Q: The target is a phytocyanin domain-containing protein from Dendrobium: MAQQRLWVALLVILLLKSKPTESNHYVVGDNEGWTYGVSSWPKGKVFYHNNVLVCMYEAVFNYQAGFHNVVRVNRHEYETCQPNPNSKTYDSGHDELRLKRGMNYFICSVPGHCHDGGMNISINAL

The starting binder is a nanobody, numbered sequentially along its chain: QVQLQESGGGLVQAGGSLRLSCAASGNISGINVTGWYRQAPGKERELVAGIFKSGDTHYADSVKGRFTISRDNAKNTVYLQMNSLKPEDTAVYYCAVFKRSRTDSGTWYTYWGQGTQVTVSS

A: All structures and binding changes here are computed predictions, not measurements.

Q: What impact does W108N have on binding strength?

A: Predicted binding strength decreases, so the starting design remains the baseline. The binder's W108, in CDR3, lies against target G37, G117 and G118 and hydrogen-bonds to S39. With asparagine, the binder cannot be placed reliably. Glycines leave backbone exposed, which a broad ring probably covers better than a small amide.

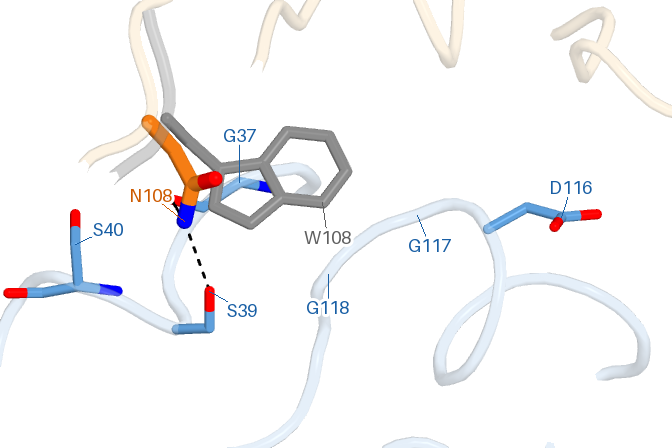
W108N, with the old side chain gray, the new one orange, and target residues including G37, S39, G117 and G118 blue. Throughout, dashed lines are the polar contacts of just the one model drawn; the text counts only contacts that most of the models share.

Q: Does F52L show enhanced affinity over the baseline?

A: Yes, predicted affinity is enhanced, and this becomes the baseline. In CDR2, phenylalanine touches target Y36, G112, H113 and D116, whereas leucine here retains only G112. The contacts don't explain the gain.

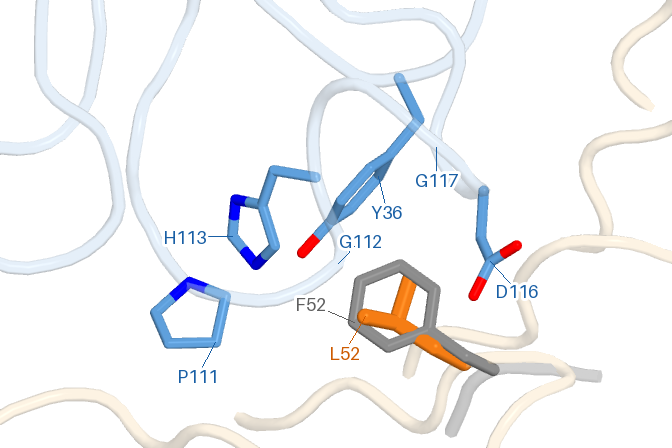
F52L beside target Y36, G112, H113 and D116.

Q: V33H/D56Q/F98Y: keep or toss?

A: Toss; modelled binding worsens greatly. Binder positions 33 in CDR1 and 98 in CDR3 still meet target Y36, and the new tyrosine also reaches T35. In CDR2, Q56 gains a hydrogen bond to the target's P111 backbone. Adding polar groups around Y36 may be costly, but no mutation is tested alone.

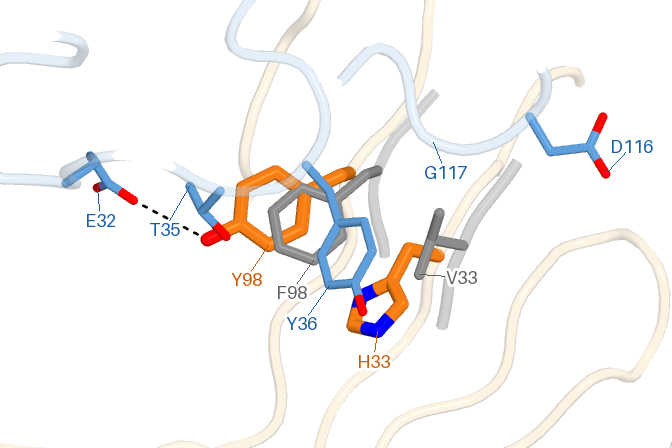
V33H and F98Y near target T35 and Y36.

Q: Is L52F/H58D/T107I favourable or unfavourable for binding?

A: Unfavourable, by prediction. The binder's F52 recovers its earlier contacts, and D58 in CDR2 stays against target F67 while adding a hydrogen bond to H113. Position 107 in CDR3 remains peripheral. Undoing the helpful F52L plausibly contributes to the decline.

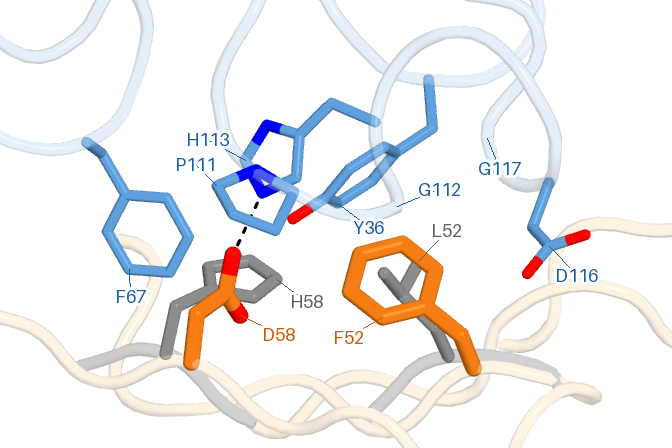
L52F and H58D with target Y36, F67, G112 and H113.

Q: How does H58S/W108F/T110K affect binding strength?

A: Computed binding strength increases, and all three carry forward. The binder's S58 keeps contact with target F67 and hydrogen-bonds to H113. Its F108 covers the same glycines as tryptophan, without the bond to target S39. In CDR3, K110 forms a salt bridge to target E32, where threonine had no lasting partner.

Elsewhere, binder S54 now hydrogen-bonds to target D116 through both backbone and side chain, and binder D56 settles against target P111. No single mutation can take the credit.

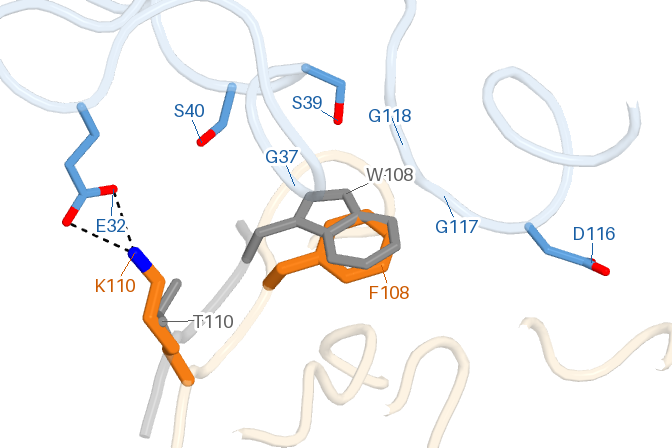
W108F and T110K with target E32, G37, G117 and G118.

Q: Does S58R improve affinity over this new baseline?

A: No, predicted affinity is sharply diminished. Arginine trades the bond to target H113 for bonds to the G66 and F67 backbone, and rests against F67 and V110. Meanwhile, binder S54 and D56 lose their hold on target D116 and P111. The long side chain may push CDR2 out of position.

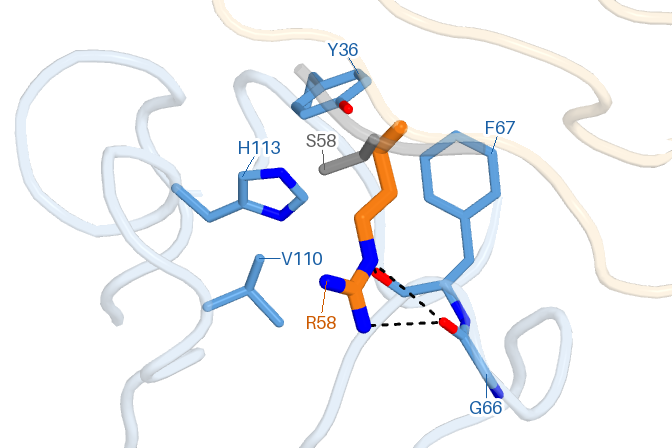
S58R among target G66, F67, V110 and H113.

Q: Keep or toss S58R/Y59R/T107A?

A: Toss; binding is predicted to be far worse. The binder's R58 behaves as before, with the same CDR2 contacts lost. Its positions 59 and 107 only graze the target before and after, and changing them fails to rescue S58R.

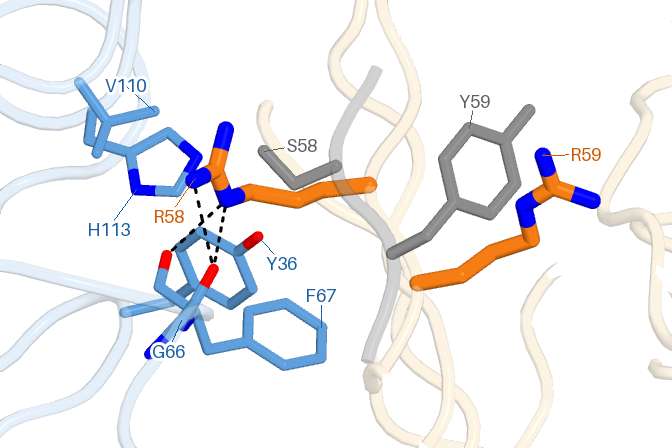
S58R and Y59R near target G66, F67 and V110.

Q: Would D104Q be favourable or unfavourable?

A: Neither; it looks neutral in the predictions, and the baseline keeps D104. This CDR3 aspartate forms a salt bridge with target K43, while glutamine finds no stable partner. The bridge seems to add little, perhaps because water competes for both charges.

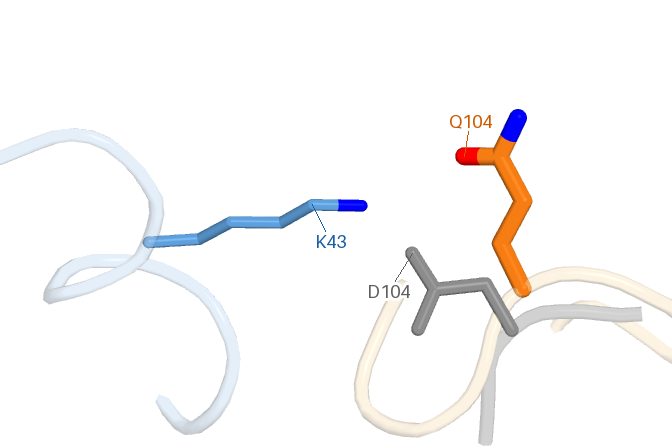
D104Q beside target K43.

Q: What does N32G do to binding strength?

A: Modelled binding strength decreases. N32, in CDR1, hydrogen-bonds to the backbone of target D116, which glycine hardly reaches. Binder F108 picks up contact with D116, but binder S54 loses its bonds there and D56 leaves target P111. A side chain at 32 may help steady the neighbouring loop.

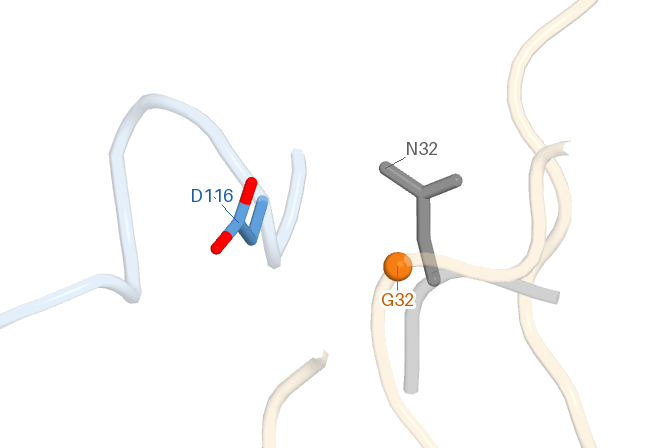
N32G beside target D116.

Q: Does S54T enhance affinity?

A: No, computed affinity falls steeply. Threonine retains a hydroxyl, yet this CDR2 position loses both its backbone and side-chain bonds to target D116, and binder D56 comes off target P111. There may be no room for the extra methyl group in the bonding geometry.

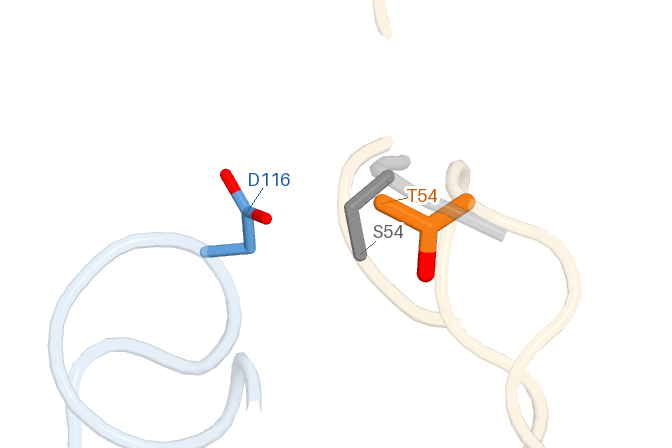
S54T beside target D116.

Q: Y59F/D104Q/K110L: keep or toss, binding-wise?

A: Either. Predicted binding is about the same, so the baseline stands. Binder position 59 still just brushes target G66 and F67. The salt bridges to target K43 and E32 both disappear, suggesting that neither is essential.

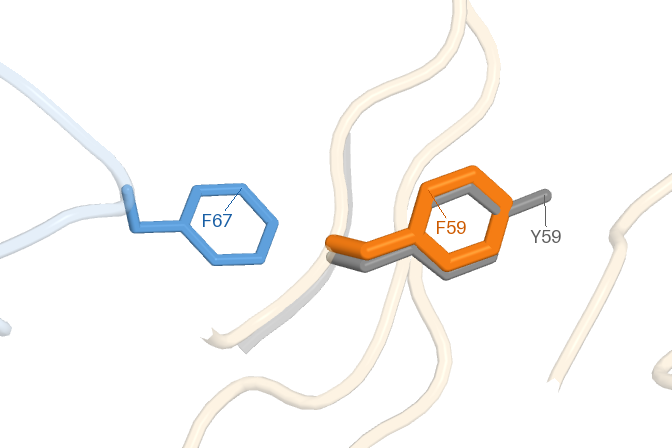
Y59F beside target F67.

Q: Is N32S/G106N favourable or unfavourable?

A: Favourable in the predictions, and the pair joins the baseline. The binder's S32 preserves the bond to the target's D116 backbone. In CDR3, N106 keeps glycine's backbone bonds to target S39 and S40 and adds packing against S39, while binder F108 slips off target G117. The added packing may help, though the two mutations aren't separated.

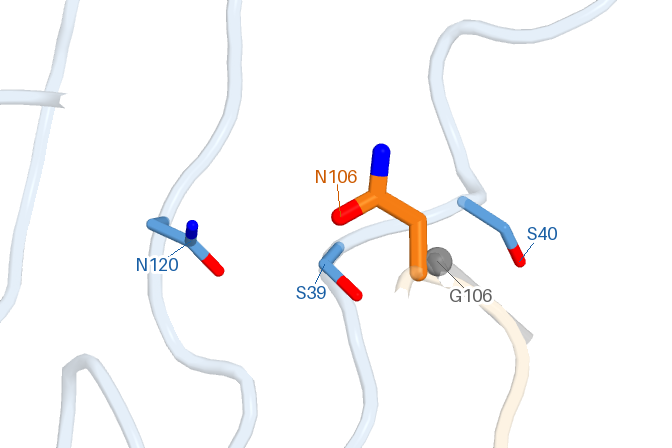
G106N with target S39, S40 and N120.

Q: What is the impact of S54Y/D56R?

A: Expected binding strength drops greatly. The binder's Y54 leans on target D116 without serine's hydrogen bonds. Its R56 touches target P111 as aspartate did, and its N106 loses packing against target S39. The missing D116 bonds are a likely cause, although the charge reversal could matter too.

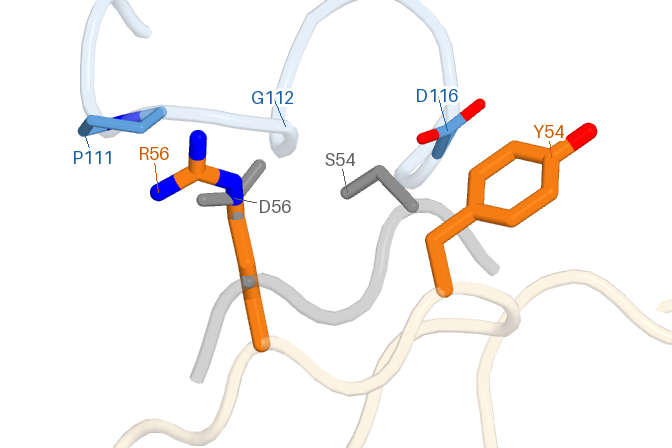
S54Y and D56R with target P111, G112 and D116.

Q: Does S54N/F108Q show higher affinity than the baseline?

A: No, its predicted affinity is much lower. Binder N54 makes no persistent contact, while Q108 still lies over target G37 and G118. Binder L52, D56 and N106 each lose packing, despite gains elsewhere such as a bond from binder Y37 to target T35. Losing the serine, the aromatic ring or both could be responsible.

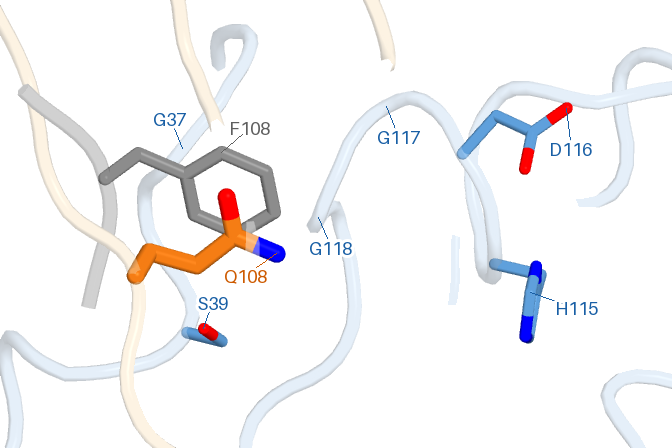
F108Q near target G37, G117 and G118.

Q: Keep or toss S32T/V33S/K53R?

A: Toss; computed binding is much weaker. Binder T32 keeps the bond to the target's D116 backbone, S33 holds target Y36 but loses G117, and position 53 stays marginal. Target Q64 switches its hydrogen bond from binder L47 to E46, and binder S54 releases D116. That suggests a shifted fit, which can't be traced to one mutation.

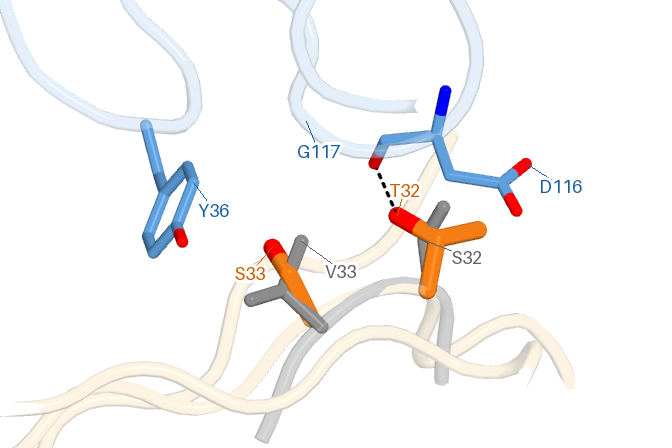
S32T and V33S with target Y36, D116 and G117.

Q: Is L52I/R100K/T107N favourable or unfavourable?

A: It is predicted to be unfavourable. In this baseline, binder L52 touches target Y36, G112, H113 and D116; isoleucine loses Y36. In CDR3, K100 retains arginine's bond to the target's H115 backbone and adds contact with D116, while position 107 stays peripheral. Binder S54 again loses its bonds, possibly because isoleucine's branching near the backbone disturbs CDR2, though the other mutations may contribute.

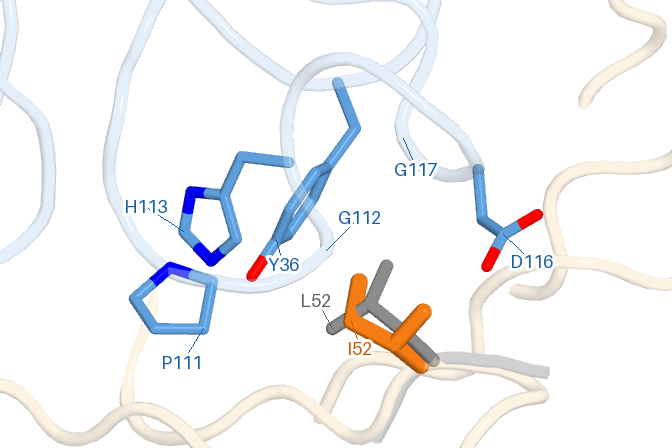
L52I among target Y36, G112, H113 and D116.

Q: How does D56K change binding strength?

A: Modelled binding strength decreases sharply. Lysine still rests against target P111, but binder S54 no longer bonds to target D116. Aspartate's short, acidic side chain may matter more for positioning the loop than for its own contact.

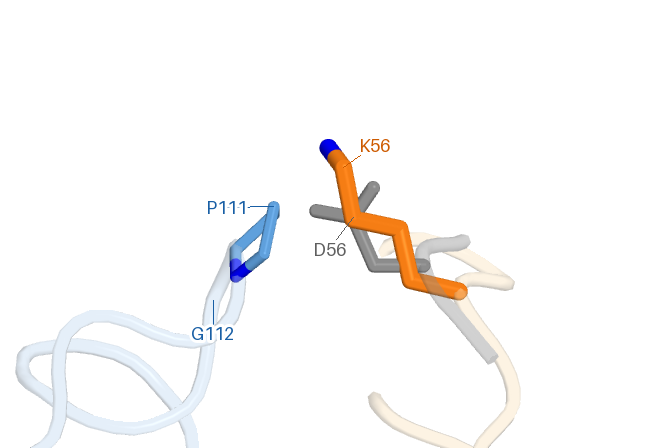
D56K beside target P111 and G112.

Q: Does Y59L/F108R enhance affinity?

A: No, predicted affinity is greatly diminished. Binder position 59 remains marginal, while R108 abandons target G37 and G118 and only skims S40. Binder L52 and S54 lose their contacts with target D116, and new bonds to target T35 and Q64 don't compensate. A flexible, charged side chain probably suits the glycine patch poorly.

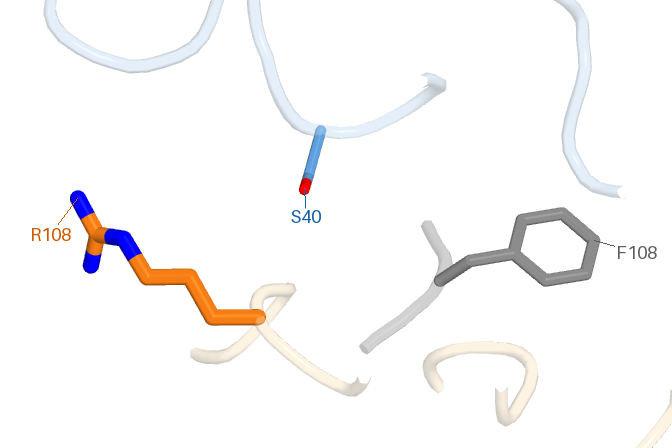
F108R near target S40, with the old binder laid onto the new pose.

Q: Which design comes out best overall?

A: The one carrying N32S/F52L/H58S/G106N/W108F/T110K. It is predicted to bind far better than the start, and its interface is modelled with confidence.

Its sequence is: QVQLQESGGGLVQAGGSLRLSCAASGNISGISVTGWYRQAPGKERELVAGILKSGDTSYADSVKGRFTISRDNAKNTVYLQMNSLKPEDTAVYYCAVFKRSRTDSNTFYKYWGQGTQVTVSS

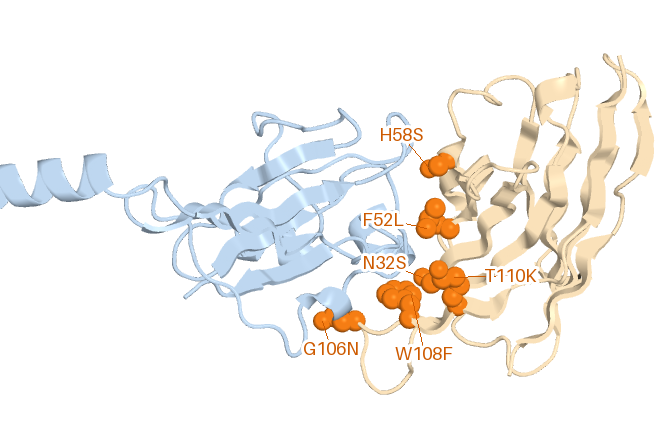
The final complex, with the target pale blue, the binder pale orange, and side chains that differ from the start as orange spheres.

Q: What does this target want from a binder?

A: The predictions favour small polar residues around target D116: serine at binder position 54, and serine or asparagine at 32 to reach its backbone. Once the S54 bonds appear, every variant that loses them fares worse. Nearby, the favoured binder has leucine at 52, aspartate at 56 against target P111, serine at 58 bonding to target H113, and R100 bonding to the target's H115 backbone.

They also favour an aromatic ring at binder position 108 over the target's glycines, with binder N106 holding target S39 and S40. Hydrophobic binder residues V33, L47 and F98 surround target Y36, while framework L47 and A60 cover target F67. The salt bridges from binder positions 104 and 110 look optional.

On the binder, the predictions argue against enlarging S54, placing positive charges at 56 or 58, or replacing the ring at 108 with a polar or charged side chain.